Shaping a nanobody against the toxin HicA

A phenylalanine sits in a surface loop of HicA, a toxin from Alphaproteobacteria, offering a flat, oily ring among mostly polar neighbours. Our binder is a nanobody whose three variable loops, CDR1 to CDR3, gather around this patch. Every structure and outcome here comes from prediction, with no binding measured.

The target sequence: MPKRPKTKDIIKRLKSEGYVQKATEGSHKHFVHPDFPGKITVVVSKAEQSIGVLREIYRQAKWKWPPE

The starting nanobody: QVQLQESGGGLVQAGGSLRVSCAASGRTSRLFFMAWFRQAPGKEREFLAAMARHGRTLYGDSVRGRFTISRDYAKNSVDLQLDGLRPEDTAVYYCAATEPAAGARRLEVYQYWGQGTQVTVSS

The predicted pose of the binder on its target:
Amino acid sequence: MPKRPKTKDIIKRLKSEGYVQKATEGSHKHFVHPDFPGKITVVVSKAEQSIGVLREIYRQAKWKWPPE
Amino acid sequence: QVQLQESGGGLVQAGGSLRVSCAASGRTSRLFFMAWFRQAPGKEREFLAAMARHGRTLYGDSVRGRFTISRDYAKNSVDLQLDGLRPEDTAVYYCAATEPAAGARRLEVYQYWGQGTQVTVSS
């Protein structure tokens, strides 16, 4: 069964991999990378992302699914 | 301190293939990008490909589809497979590495460089 990493740990990993935050839209923070295409959206009001949002984050970031 | 060592260069006929390898040693744990560049006589150093620590890759436009960057876990190296070689691919091929997690295409971002390996493509 996939583990659900905490929202704060997702953001920490994105930043460590060079993603920078764009303007926030409500409870949504958007991250982009200067070298890679795409925009990754994280719902920062939640301690954990829903499974659907989590899968999309992993797909966009090219992280191995499922989480360890 | 990081040391980079290229290998695999040589002479090859047009249409041929070569594999160049880059071994990194020293304090490599903080490296985020490893990349390949080349420099032909009289030209500026050109970005070819890069691999991020988590395995994601990117390519320069001029070599897309012909060159492939990969990691060789058995040799602990980052390799560039050069296929469909043409005389204009003749150059010194350089391995480079850097800790910053962005700017992979930009020459000035790279902190560590190998001495280069010559690739010569004859007609």

Numbering runs sequentially along each chain, without an antibody scheme. The phenylalanine is the target's F36, and the binder's F33 (CDR1), R56 and L58 (CDR2) lie against it. R56 also touches the target's K62 and hydrogen bonds to its Y19 and Q60 backbone. The binder's F32, H54 and A101 meet E17, on a target helix. In CDR3, A102 rests on the target's P34, while the backbone of A101, G103 and A104 hydrogen bonds to the target's H33 and D35.

Each step makes mutations in the binder and compares the result with the current lead, the best design so far.

We begin with E99Y+G103Y, both in CDR3, which scores below the starting design. E99 has no stable contact with the target, whereas G103 bonds to the target's D35 through its backbone. With both tyrosines present, the binder has no reliable placement. Two bulky rings may reshape the loop, but their effects cannot be separated here.

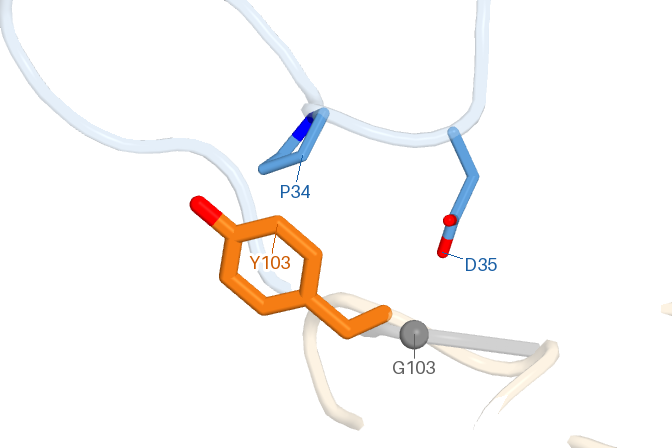
G103Y near the target's P34 and D35, with the old side chain gray, the new one orange and target residues blue. Only one of the repeated predictions is pictured each time, with dashes for its possible hydrogen bonds; the text goes by what most predictions agree on, which may be fewer bonds.

F33I+L58V is predicted to be strongly deleterious. Both original side chains press on the target's F36, and the variant yields no convincing complex. The replacements are still hydrophobic, but they are smaller and branch close to the backbone, so together they may cover the ring poorly.

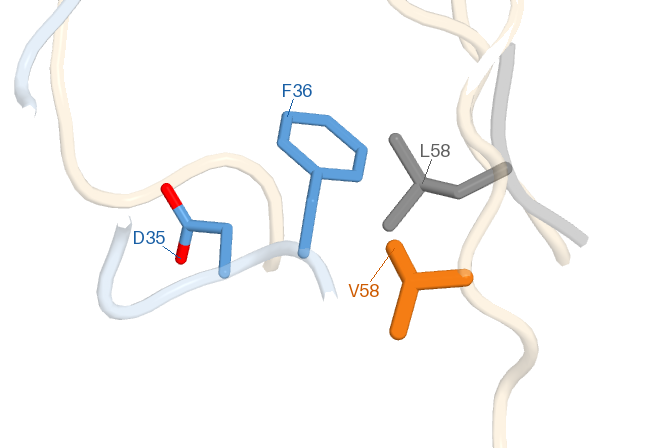
L58V beside the target's D35 and F36.

With F33M+A101I, the predicted effect is strongly negative, and the binding mode becomes uncertain. Methionine trades the ring facing the target's F36 for a flexible chain. Isoleucine adds bulk where A101 fits against the target's E17 and bonds through its backbone to H33. Lost ring contact and crowding are both plausible causes.

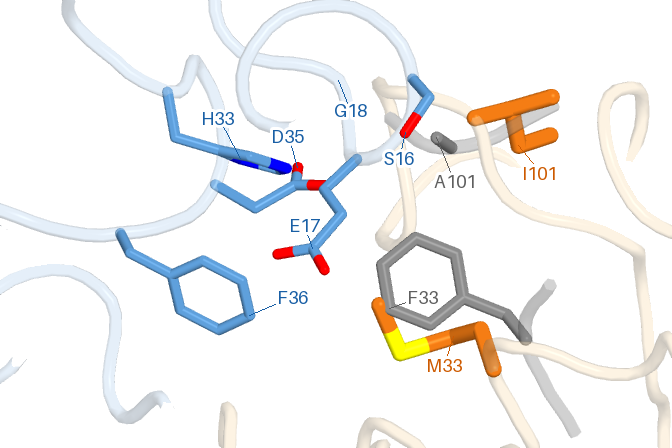
A101I and F33M with the target's E17, H33 and F36.

A52D+L58V, in CDR2, scores above the start and becomes the current lead. A52 only grazes the target's F36, while D52 sits against it, and V58 keeps the contact that leucine made. The binder's H54 gains a hydrogen bond to the target's E17 and a contact with K62, although R56 loses its bond to the Q60 backbone. CDR2 appears to settle a little differently. Since valine is acceptable here, F33I becomes the likelier culprit in F33I+L58V.

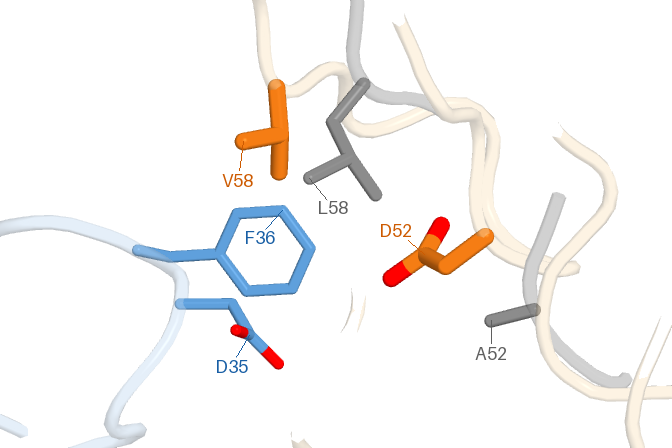
L58V and A52D beside the target's D35 and F36.

R56M+A104R gives a much poorer predicted binder, with no dependable position on the target. Methionine can mimic arginine's hydrocarbon stem, which may suit the target's F36 and K62, but it lacks the polar tip for bonding to Y19. A104 now lies against the target's D35 as well as bonding to it, so an arginine there may lack room despite its complementary charge.

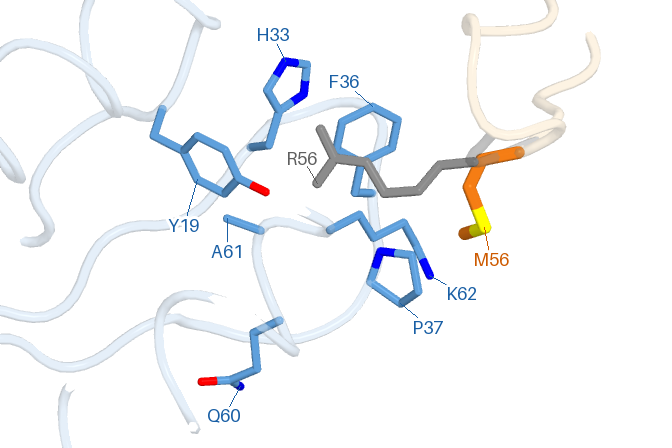
R56M with the target's Y19, F36 and K62.

F33L+A101Y scores far below the current lead, and no clear complex forms in the model. The binder's F33 touches the target's D35 and F36 in the lead, and leucine offers them no flat face. Tyrosine puts a large ring where alanine approaches the target's E17 and H33. Either could disturb the fit.

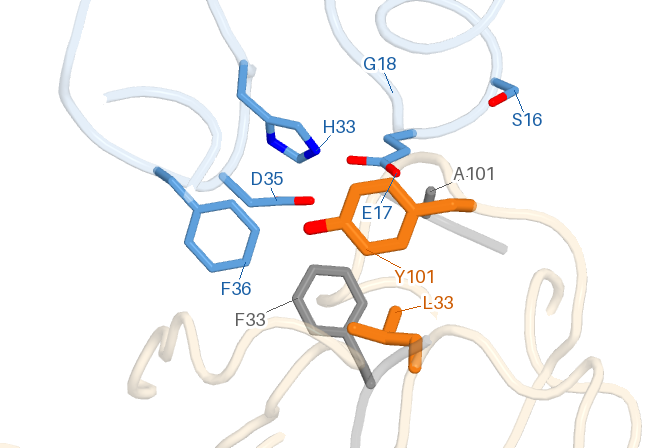
A101Y and F33L with the target's E17, H33, D35 and F36.

V58L+Q111A is predicted to be neutral, so the lead stays. Leucine contacts the target's F36 just as valine does, and CDR3 position 111 makes no lasting contact in either form. Position 58 seems to accept either aliphatic residue. That suggests A52D drives the earlier gain, though it is never tested alone.

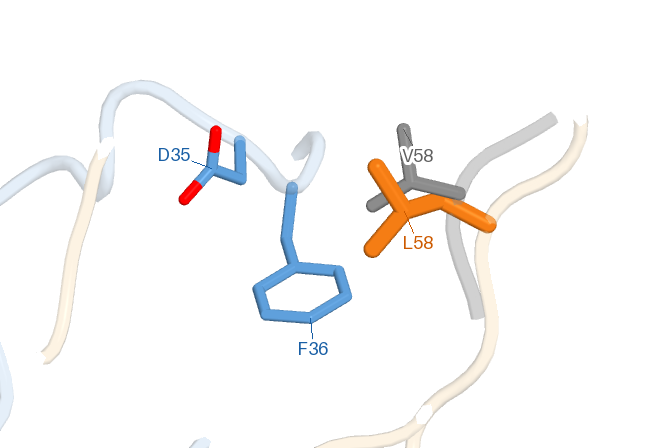
V58L beside the target's D35 and F36.

Next comes F32I+R56P, predicted to be very harmful. The variant cannot be placed with confidence. Isoleucine shrinks the CDR1 side chain lying on the target's E17. Proline cannot reproduce arginine's reach to the target's Y19, F36 and K62, and its ring also restricts the CDR2 backbone.

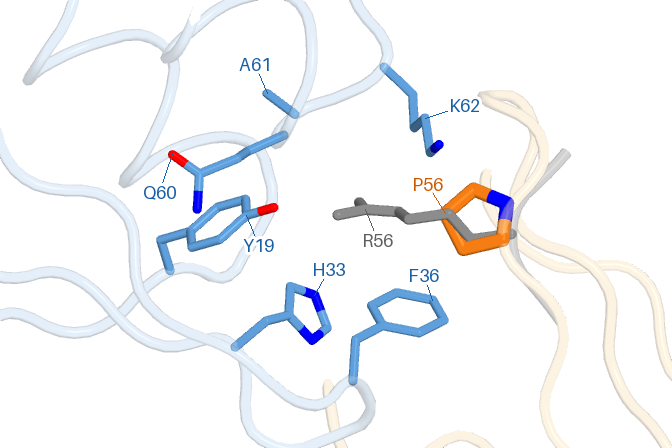
R56P, laid onto the earlier design's pose, near the target's Y19, F36 and K62.

For R56Y+A101L, the predicted effect is heavily negative, again without a settled binding mode. Tyrosine can both pack and donate a hydrogen bond, but its rigid ring may not follow arginine's path among the target's F36, K62 and Y19. Leucine enlarges position 101 beside the target's E17, so it may share the blame.

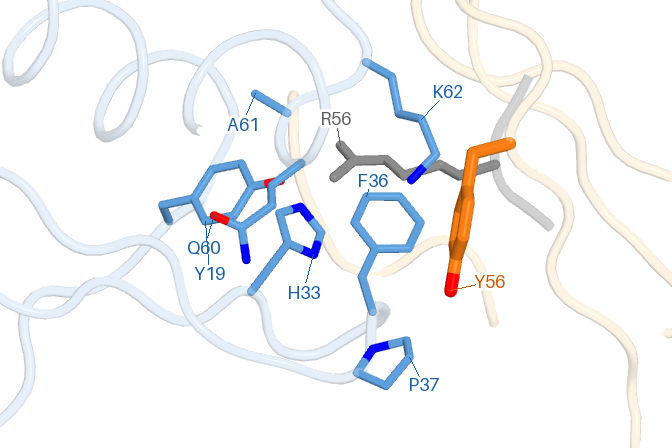
R56Y among the target's Y19, F36 and K62.

V58L+A102F is a poorer predicted binder than the current lead. L58 still meets the target's F36. In CDR3, however, alanine's close contact with the target's P34 gives way to a phenylalanine that merely brushes H33, P34 and D35. Because V58L looks harmless in its earlier pairing, A102F is the probable cause. A bigger side chain does not guarantee more packing.

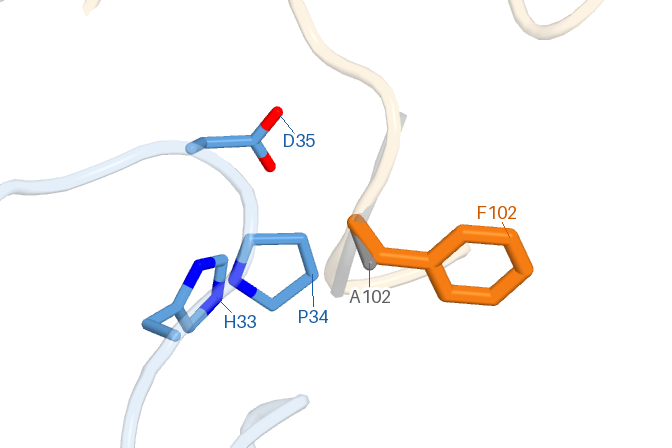
A102F near the target's H33, P34 and D35.

F33L+R56G is predicted to be highly deleterious, and the model finds no trustworthy arrangement. Both mutations take material away from the target's F36. Glycine also gives up the hydrogen bond to the target's Y19 and the contact with K62, and it may loosen CDR2.

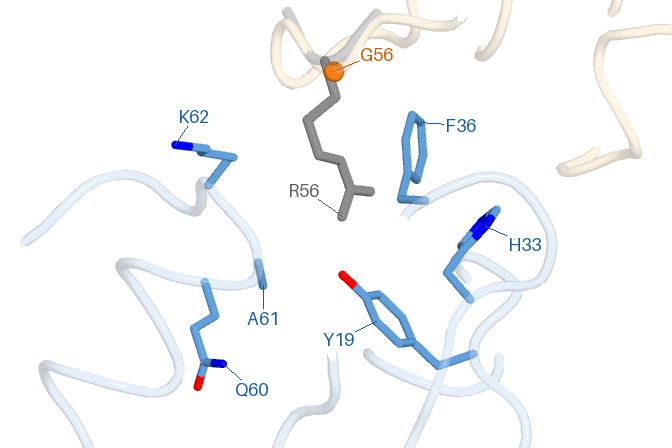
R56G, laid onto the earlier design's pose, near the target's Y19, F36 and K62.

D52V+R56E scores well below the lead and leaves the complex ill defined. Glutamate might seem a good partner for the target's K62, but it is shorter than arginine and cannot donate a hydrogen bond to the target's Y19. Valine replaces the aspartate against the target's F36 with a branched, nonpolar group, which may fit that space differently.

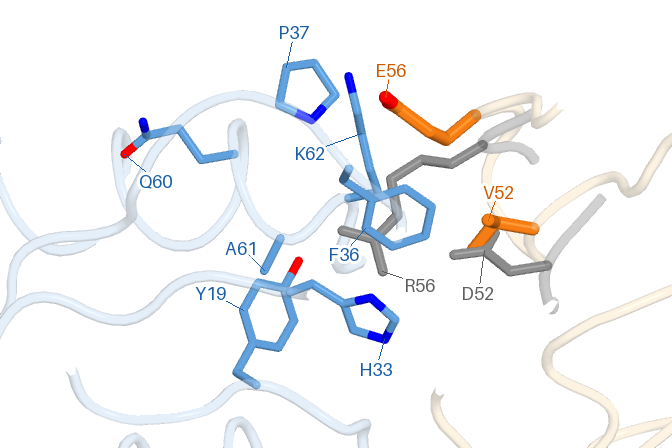
R56E and D52V with the target's Y19, F36 and K62.

F32K+D52I is a far poorer predicted binder, with no secure placement. On paper both look sensible: lysine offers a positive charge to the target's E17, and isoleucine offers a hydrophobic surface to its F36. Perhaps the shapes of the original phenylalanine and aspartate matter more than such simple pairing rules.

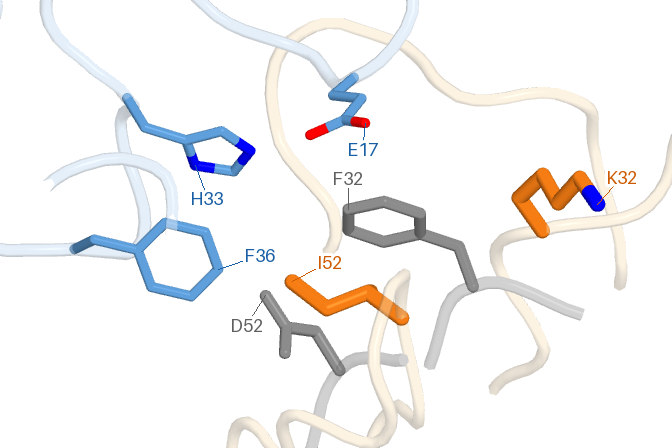
D52I and F32K with the target's E17, H33 and F36.

P100A+G103Y, in CDR3, is predicted to be beneficial and becomes the current lead. Y103 keeps the backbone hydrogen bond to the target's D35 and adds contact with P34, a familiar pairing of aromatic ring and proline. Position 100 has no consistent target contact before or after, but removing proline may let the loop adjust. The same tyrosine fares poorly alongside E99Y, so its partner mutation or the altered CDR2 seems to matter.

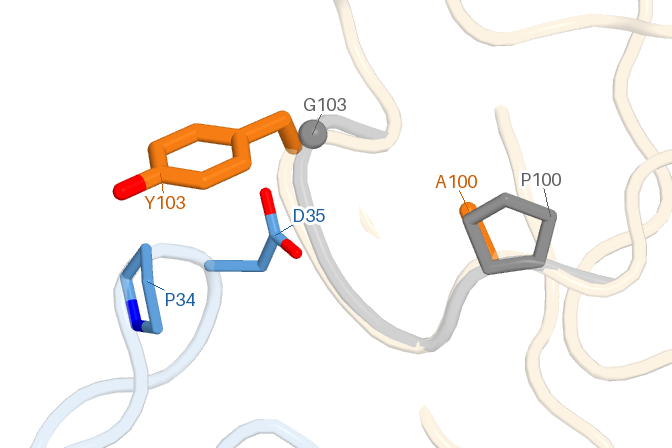
G103Y and P100A by the target's P34 and D35.

V58Y+R105W is predicted to be severely harmful, and the binder loses its defined position. Tyrosine may be too large for the spot beside the target's F36 that valine and leucine fill. In CDR3, R105 only skims the target's D35, but tryptophan removes a positive charge near that acid and adds considerable bulk.

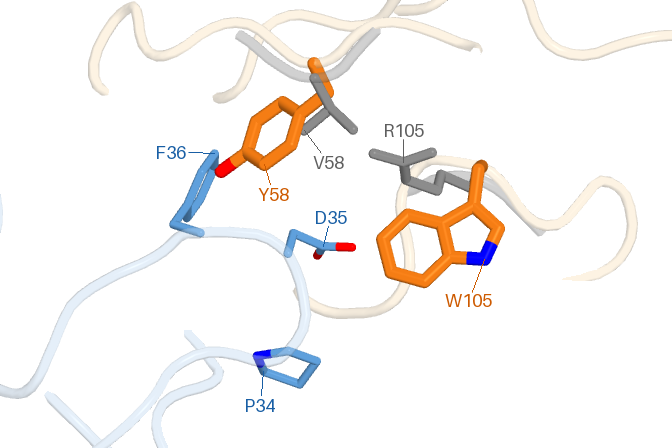
V58Y and R105W, laid onto the earlier design's pose, near the target's P34, D35 and F36.

The predicted effect of R56N+V58Y is also sharply negative, with no credible complex. Asparagine can donate hydrogen bonds, but it is probably too short to reach the target's Y19 while covering F36 and K62. Tyrosine again replaces the compact valine against that same F36.

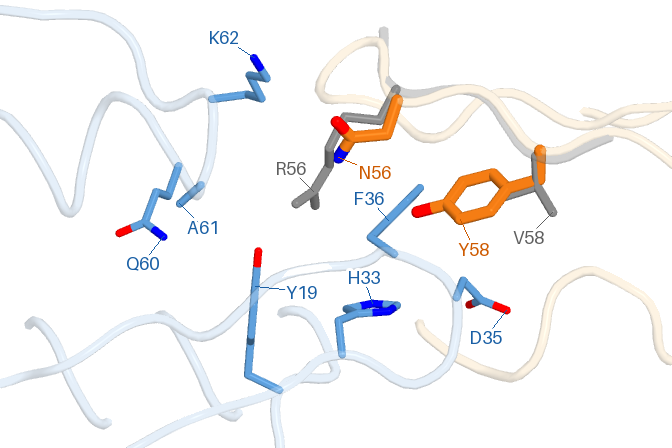
R56N and V58Y, laid onto the earlier design's pose, near the target's Y19, F36 and K62.

A101K+Y103S scores far below the current lead. This time the complex remains well enough defined to read. K101 still lies on the target's E17 and keeps the backbone bond to H33, but forms no salt bridge. S103 keeps the backbone bond to the target's D35 and loses the contact with P34. That loss may contribute, as may strain from the longer lysine, though the contacts alone do not explain so large a drop.

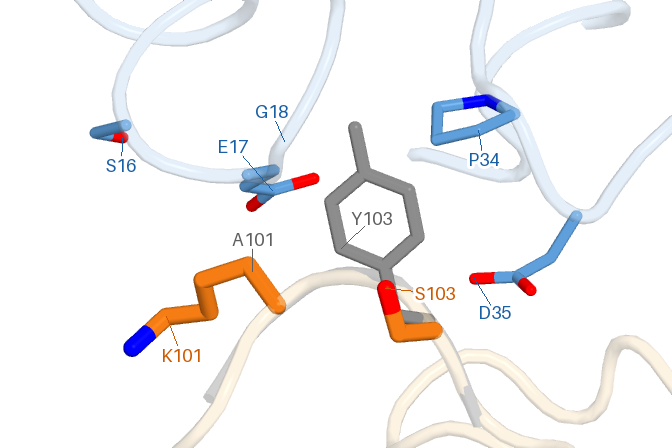
A101K and Y103S with the target's E17, P34 and D35.

D52I+V58N is predicted to be strongly deleterious, and its placement is unresolved. Both positions touch the target's F36 in the lead. The pair makes the polar one hydrophobic and the hydrophobic one polar, and the result suggests that these two spots around the ring are not interchangeable.

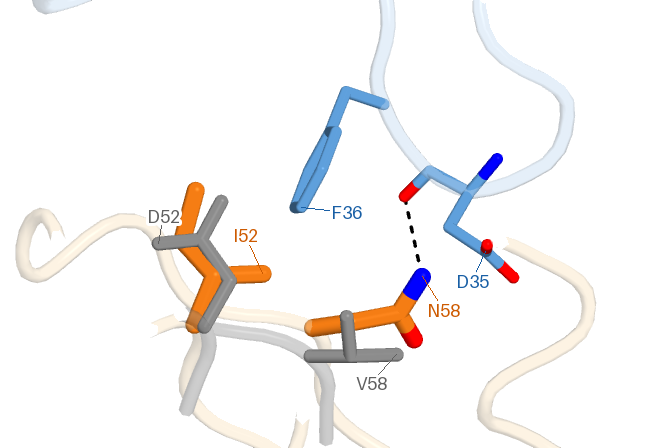
V58N and D52I beside the target's D35 and F36.

The best design overall carries A52D+L58V+P100A+G103Y. It is a much better predicted binder than the start, although its modelled interface is only moderately confident.

Its sequence: QVQLQESGGGLVQAGGSLRVSCAASGRTSRLFFMAWFRQAPGKEREFLAAMDRHGRTVYGDSVRGRFTISRDYAKNSVDLQLDGLRPEDTAVYYCAATEAAAYARRLEVYQYWGQGTQVTVSS

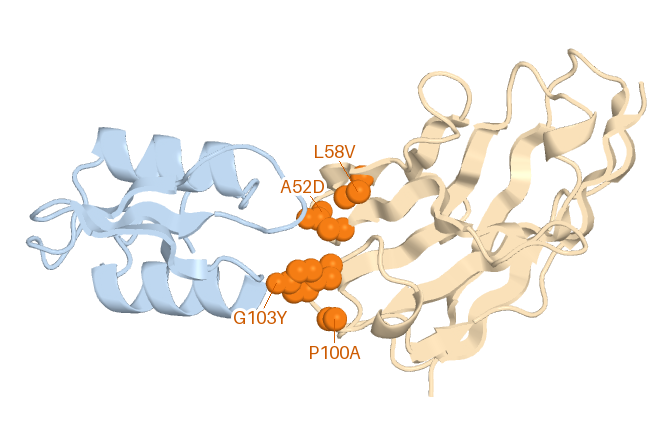
The whole final complex, with the target pale blue, the binder pale orange and the side chains that differ from the start as orange spheres.

What does this target want? Since all mutations come in pairs, preferences at single positions are inferences. The predictions favor surrounding the target's F36 with the binder's aromatic F33, a compact aspartate at 52, valine or leucine at 58, and R56, whose length and polar tip also serve the target's K62 and Y19. Every variant that replaces F33 or R56 scores far lower. At the target's E17, they favor keeping the binder's F32 and the hydrogen bond from H54.

Along the target's H33, P34 and D35, the predictions favor a CDR3 that lies close and bonds through its backbone, with alanines at 101, 102 and 104 and a tyrosine at 103, accompanied by A100, to cover P34. They disfavor enlarging the alanines at 101, 102 and 104, placing branched hydrophobic residues at 52, putting tyrosine or asparagine at 58, and adding a charge simply because an opposite one lies nearby.